User: The target is a DUF4280 domain-containing protein from Actinomycetes, possibly just one domain of it.

Target: MPRVLTEGAVLQCSHGGQTRLTAGAPTVTVQGHGVVTAGAEVGFRFGAADLPVPGMLTPCPIRTPDGSSPLPCTIAAPATPAGLATKLTVGGKPVLLDTATGTTVSSPAPGTWSVADPGQSTLEAI

Starting minibinder, 64 residues: SLLIDDIDFNAAELHAEPRDNGELVFRVGGHEVVLVDLSREEIARALERVQRRNPHLRIRVRED

The two are predicted to dock like this:
Amino acid sequence: MPRVLTEGAVLQCSHGGQTRLTAGAPTVTVQGHGVVTAGAEVGFRFGAADLPVPGMLTPCPIRTPDGSSPLPCTIAAPATPAGLATKLTVGGKPVLLDTATGTTVSSPAPGTWSVADPGQSTLEAI
Amino acid sequence: SLLIDDIDFNAAELHAEPRDNGELVFRVGGHEVVLVDLSREEIARALERVQRRNPHLRIRVRED
Repeated sequence: MPRVLTEGAVLQCSHGGQTRLTAGAPTVTVQGHGVVTAGAEVGFRFGAADLPVPGMLTPCPIRTPDGSSPLPCTIAAPATPAGLATKLTVGGKPVLLDTATGTTVSSPAPGTWSVADPGQSTLEAI
Repeated sequence: SLLIDDIDFNAAELHAEPRDNGELVFRVGGHEVVLVDLSREEIARALERVQRRNPHLRIRVRED
């Protein structure tokens, strides 16, 4: 059974970057952490050692082709439908599940991302 | 399975609307939480579990 994502969930990119989601629904919580819905992943940045972001645990190592600047993964496209709950919505949006995956904007080709930790241990959904 | 008894609602009042189409809608703090594909028995159990998990929450149930 997939687990619901909350604030504090850790996303990871295909290059080993790991960064926490920092916000969730304030009035609908699990273990004190707000539930995260579809769309929260869009605009997410993994960060780099010389370009850190809030919640960064492990930097994404990707740089521009000439190596001069950091170019860590970002998420521009929504998670694939398999990572969205079909039976639970909050604020009109499906909740995100720990089966969520998608593509990242990266160099020289797109990367991928997945969920390393959903941020809570008890709530499952389909 | 979806275990509603793990959800906390951080509010003084919750409006609940069971529907004939198997949906149970909760409205709290400007958010709408929707559970789908519930039988009448599952809706009743969900309401009891939400109250048990949130003992200070006033639950207002709308049935037509």

Where is the site?

Expert: It comprises the target's L88–V90 strand and loop residues A25–Q31, T86, K87, G91, G92 and T122–E124. The binder's third strand pairs with target K87, T89 and G91 through backbone hydrogen bonds, while the loop after its first helix pairs with target T27 and T29. All structures and binding effects here are inferred by computation, not observed.

User: What happens with the binder mutations I7->L and D8->R?

Expert: This candidate is predicted to bind worse than the starting design, our baseline. In that binder loop, I7 rests against target L123 and D8 makes a backbone hydrogen bond with target T29. The candidate has no reliable pose, so its contacts cannot be compared.

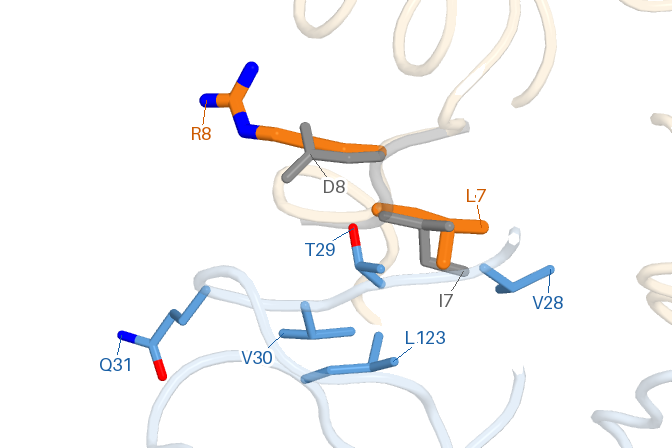
I7->L and D8->R near target T29 and L123, with old side chains gray, new ones orange and target residues blue. Each close-up shows one of several predicted models, with close polar atoms joined by dashes; the text follows the consensus of the predictions, so the two can differ.

User: And I7->L alone?

Expert: Computed binding goes down, again without a trustworthy pose. Leucine is as hydrophobic as isoleucine but branches farther from the backbone, so the fit against target L123 may depend on shape.

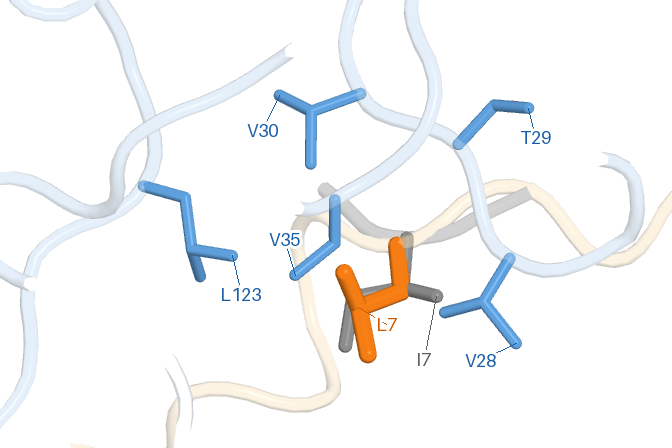
I7->L with target V28, T29, V30 and L123.

User: What about E32->S with D37->A?

Expert: The pair is predicted to bind more weakly, and its placement is uncertain. In the baseline, third-strand E32 bonds to target G91 through the backbone, and D37, in the following loop, forms a salt bridge with target K87. Alanine cannot make that bridge, though either mutation could be responsible.

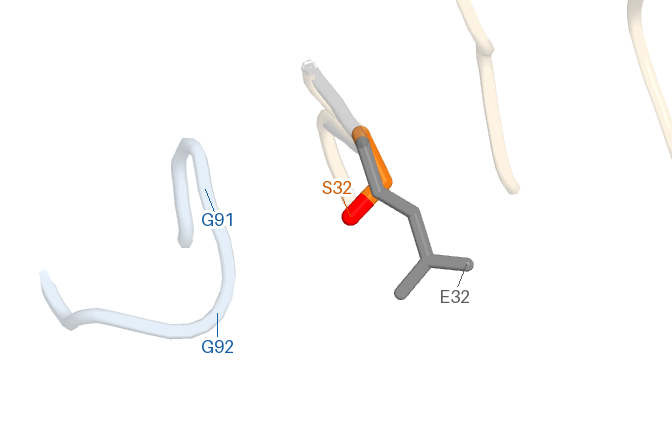
E32->S beside target G91 and G92.

User: How do V34->I and L35->N fare in the third strand?

Expert: They are expected to give a weaker binder. V34 pairs with the backbone of target T89, and L35 only grazes target K87 and L88. Asparagine generally suits strands poorly and might loosen the pairing, but no dependable pose emerges to show it.

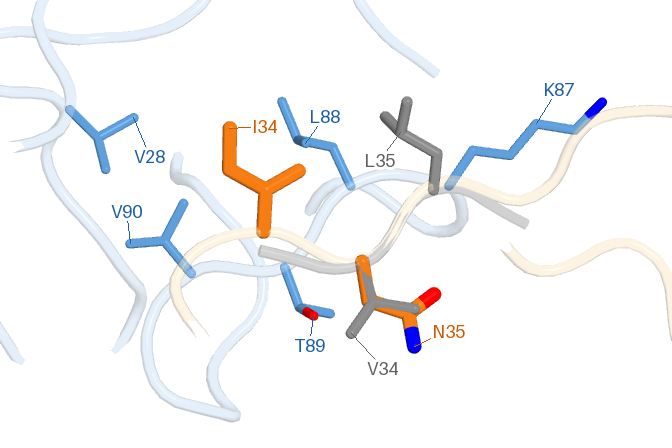
V34->I and L35->N, laid onto the baseline's pose, near target K87, L88 and T89.

User: What does L57->V do?

Expert: It makes the design less likely to bind, by the model, and leaves the pose unresolved. L57 sits in a binder loop with no consistent target contact, so the interface offers no explanation. The starting design remains the baseline.

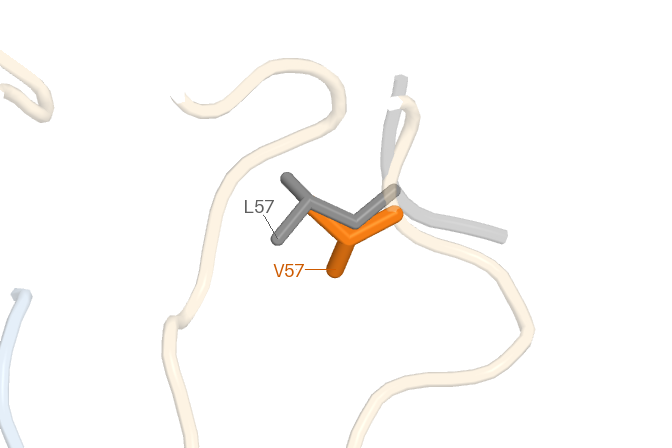
L57->V, with no target residue close enough to draw.

User: What about H31->E together with V36->K?

Expert: This candidate is predicted to bind far more tightly and becomes the baseline. Both mutations lie in the third strand. H31 donates or accepts a hydrogen bond with target T27, whereas E31 lies against target V90 and bonds to the backbone of G91. K36 keeps valine's backbone bond and packing with target K87.

Elsewhere, binder L3 reaches target L123, and binder N10 adds packing on target T27 and a hydrogen bond to T29. Glutamate may seat the strand's start more securely, but neither mutation can take sole credit.

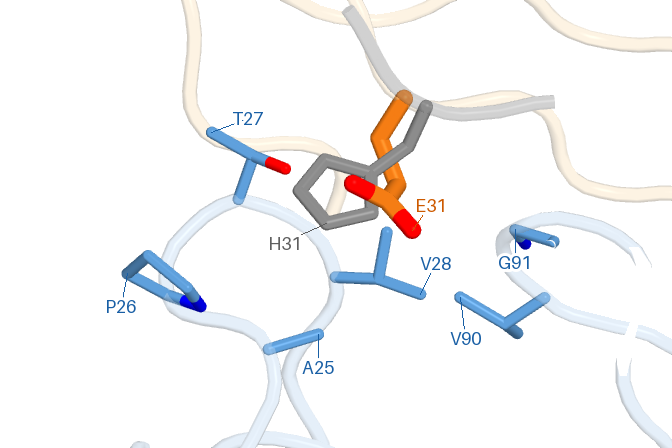
H31->E among target T27, V90 and G91.

User: From there, what if N10->H is combined with E31->H?

Expert: Computed binding drops sharply. In the loop, H10 keeps asparagine's contacts with target T27 and T29 and adds packing on T29. H31, however, gives up target V90 and G91 and merely brushes P26 and T27. Binder L3 and D6 also leave target L123. This fits a useful role for E31, although H10 may share the blame.

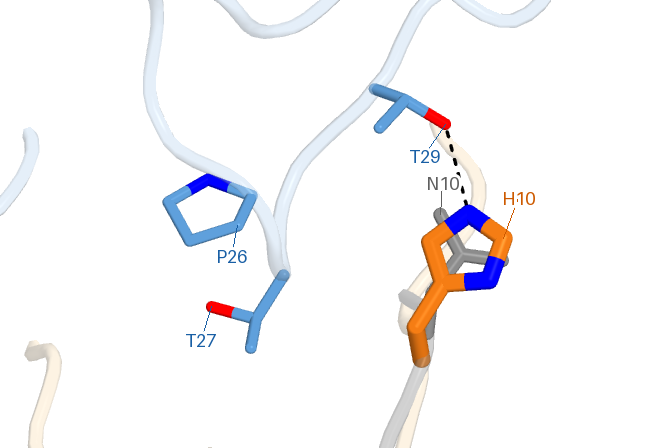
N10->H beside target P26, T27 and T29.

User: And D8->R by itself?

Expert: It is predicted to bind much worse. The backbone bond to target T29 survives, and binder L2, D6 and F9 gain contacts with target A125, T122 and V28, respectively. But binder L3 and D6 lose target L123, and N10 loses its hydrogen bond to target T29. Replacing a short acid with a long cation seems to shift the helix and loop.

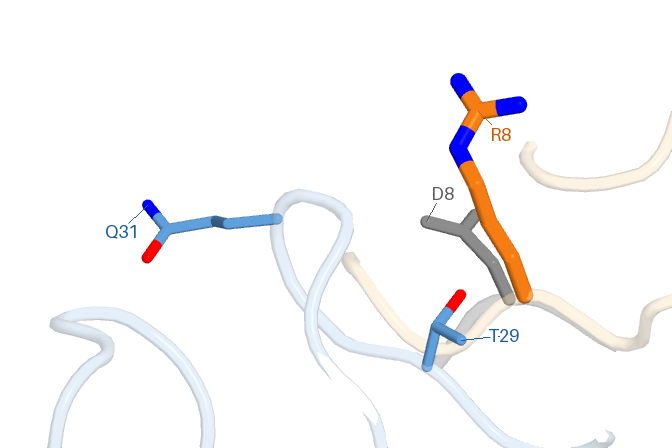
D8->R near target T29 and Q31.

User: How about F9->L with V34->I?

Expert: Together they are expected to make a far weaker binder. Loop residue F9 only skims target T27, while L9 settles against target V28. I34 keeps the backbone bond to target T89. Binder G29 gains a hydrogen bond to target T27, but binder V33 loses target V28. That lost hydrophobic packing may matter, though the mutations' effects cannot be separated.

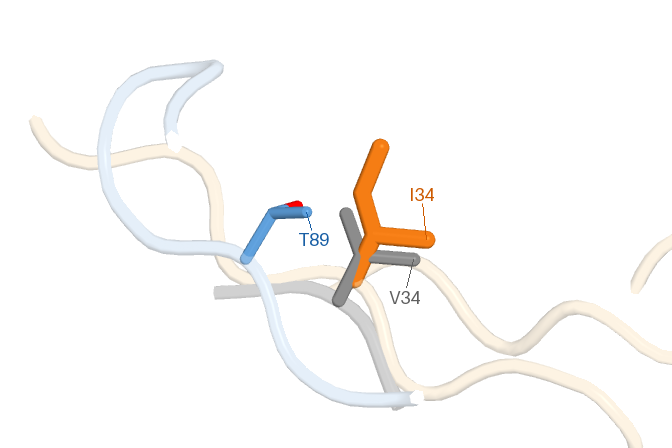
V34->I beside target T89.

User: What comes of E32->K?

Expert: The design is much less likely to bind, by the model. Lysine makes the same backbone bond to target G91 as glutamate, so the contacts do not explain it. The charge reversal could be unfavorable toward the target or within the binder.

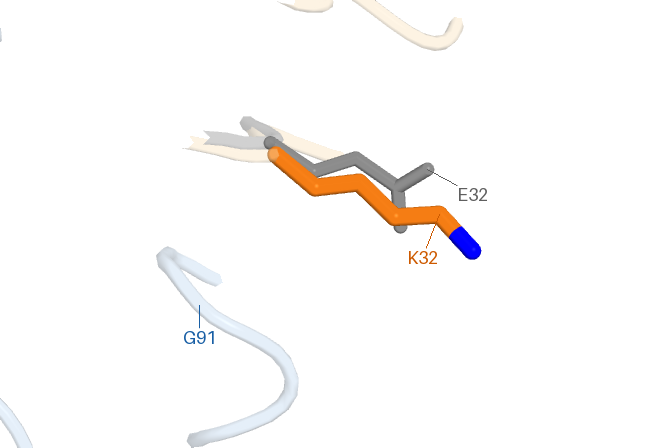
E32->K beside target G91.

User: And D8->N with D37->N?

Expert: Computed binding falls steeply, with no convincing pose. In the baseline, D8 pairs with target T29 and D37 lies against target K87. Asparagine is close to aspartate in size but neutral, which suggests that charge matters at one or both loop positions.

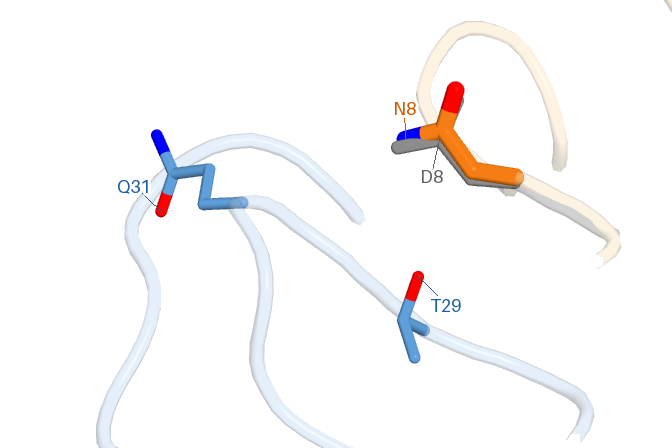
D8->N near target T29 and Q31.

User: What about E32->Q and L35->V?

Expert: This candidate is predicted to bind far more weakly and cannot be placed with confidence. The baseline's E32 pairs with target G91, and its L35 nestles against target L88. Glutamine removes a charge and valine shortens the hydrophobic reach, so either might cost binding.

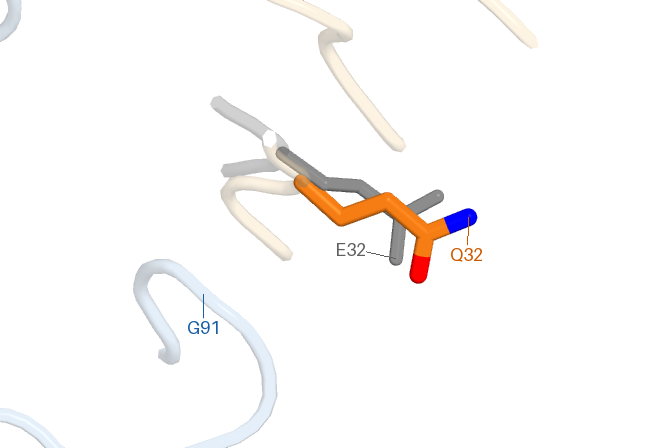
E32->Q, laid onto the baseline's pose, beside target G91.

User: How does L35->W do?

Expert: It is expected to be a much weaker binder. Tryptophan still touches target L88, but binder L3 loses target L123 and binder N10 loses its hydrogen bond to target T29. The bulky ring may disturb the binder's seating beyond the strand itself.

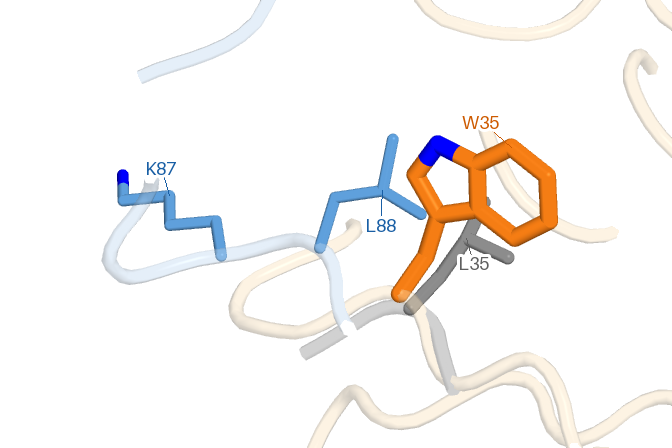
L35->W near target K87 and L88.

User: What is the effect of F9->H?

Expert: It is predicted to bind worse. Phenylalanine's light touch on target T27 gives way to no lasting contact. Binder D8 gains contacts with target T29 and V30, but binder I7 leaves target L123, and N10 loses its backbone bond and packing with target T27. A more polar ring apparently rearranges the loop.

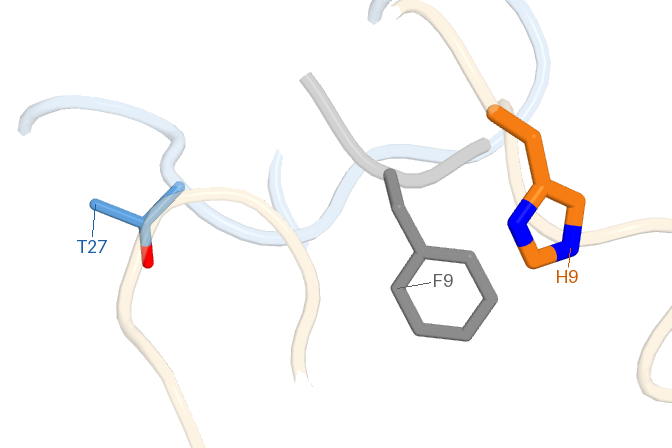
F9->H near target T27.

User: And R27->D, in the binder's second strand?

Expert: It is predicted to bind better, and joins E31 and K36 in the baseline. Neither arginine nor aspartate keeps a contact with the target, so any benefit seems indirect. It might come from a more negative overall charge or from altered interactions within the binder's sheet.

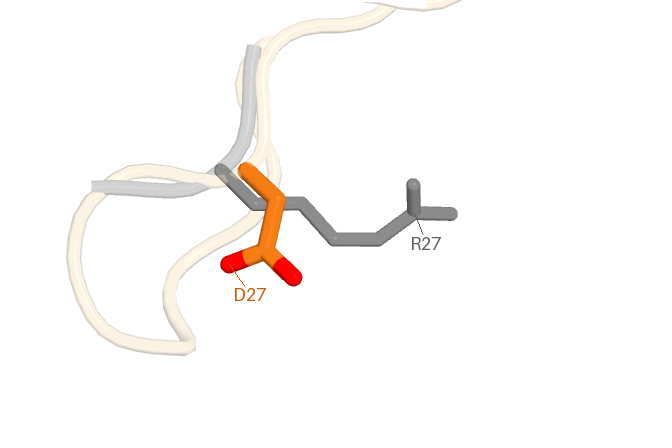
R27->D, with no target residue close enough to draw.

User: What does F9->Q do on that background?

Expert: Computed binding goes down. In this baseline F9 rests on target V28, whereas glutamine finds no stable partner. Binder I7 picks up target V28 and D8 adds contacts with target T29, but binder L3 and I7 lose target L123, and N10 loses its bond to the backbone of target P26. As with histidine, a polar replacement seems to pull the loop out of position.

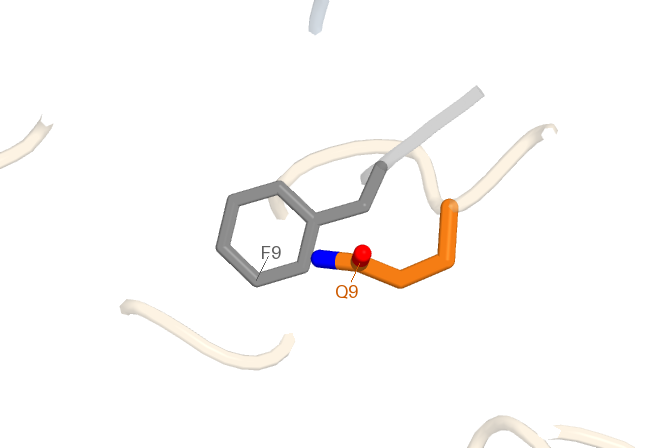
F9->Q, with the old binder laid onto the new pose and no target residue close enough to draw.

User: How about D8->S?

Expert: The candidate is predicted to bind much more weakly. Serine preserves the backbone bond to target T29, yet three contacts disappear: binder D6 with target L123, binder N10's hydrogen bond to target T29, and binder V28 with target T27. Since small serine and large arginine both fare poorly, aspartate itself probably helps organize this loop.

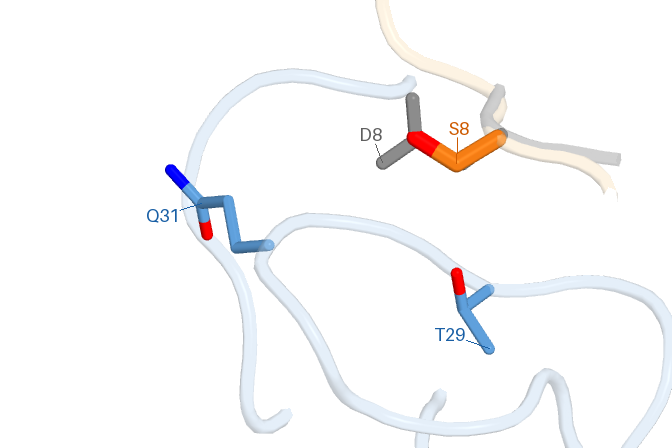
D8->S near target T29 and Q31.

User: And D8->Y with E31->V?

Expert: That pair is far less likely to bind, by the model. Y8 retains the backbone bond to target T29. E31 now hydrogen-bonds to target T27 and leans on V90, while valine scarcely reaches either. Binder L2 and D6 gain contacts with target A125 and T122, but L3 and D6 lose target L123, and N10 loses its hydrogen bond to target T29. The shift resembles D8->R, though valine may contribute too.

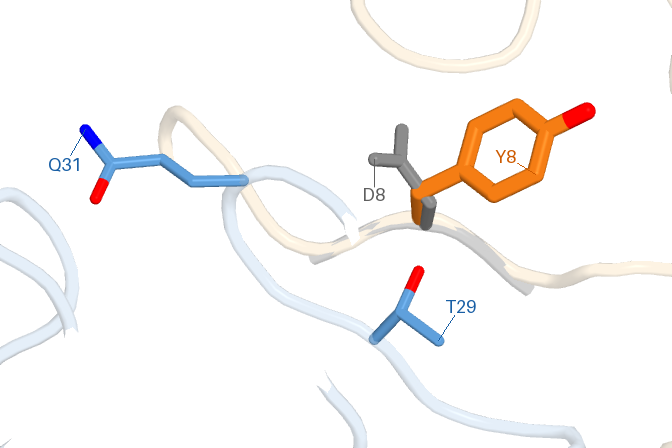
D8->Y near target T29 and Q31.

User: Which design comes out best overall?

Expert: The one carrying R27->D, H31->E and V36->K. It is predicted to bind far better than the start, with a confidently modelled interface.

Final sequence: SLLIDDIDFNAAELHAEPRDNGELVFDVGGEEVVLKDLSREEIARALERVQRRNPHLRIRVRED

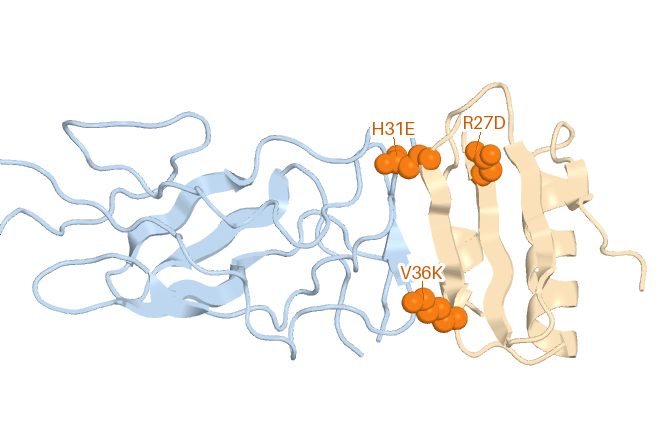
The final complex, with the target pale blue, the binder pale orange and side chains that differ from the start as orange spheres.

User: So what does this target want from a binder?

Expert: The predictions favor backbone pairing along two stretches: binder positions 32, 34 and 36 with target G91, T89 and K87, and binder positions 8 and 10 with target T29 and T27. Hydrophobic side chains support that pairing, with binder L3 and I7 on target L123, F9 on target V28, V33 on target V28 and V90, and L35 on target L88.

They also favor acids at binder positions 8 and 32, even though these meet the target through the backbone, and at 27, away from the interface. The best design has E31 reaching target T27 and V90, N10 hydrogen-bonding to target P26 and T29, and D37 bridging to target K87. The benefit of E31 is not separated from that of K36.

The predictions argue against polar residues at binder position 9, tryptophan at 35, lysine at 32 and replacing D8. Even the conservative I7->L and L57->V lower computed binding in the starting design. Added contacts alone are a poor guide, since several candidates gain some, lose packing on target L123 and are predicted to bind worse.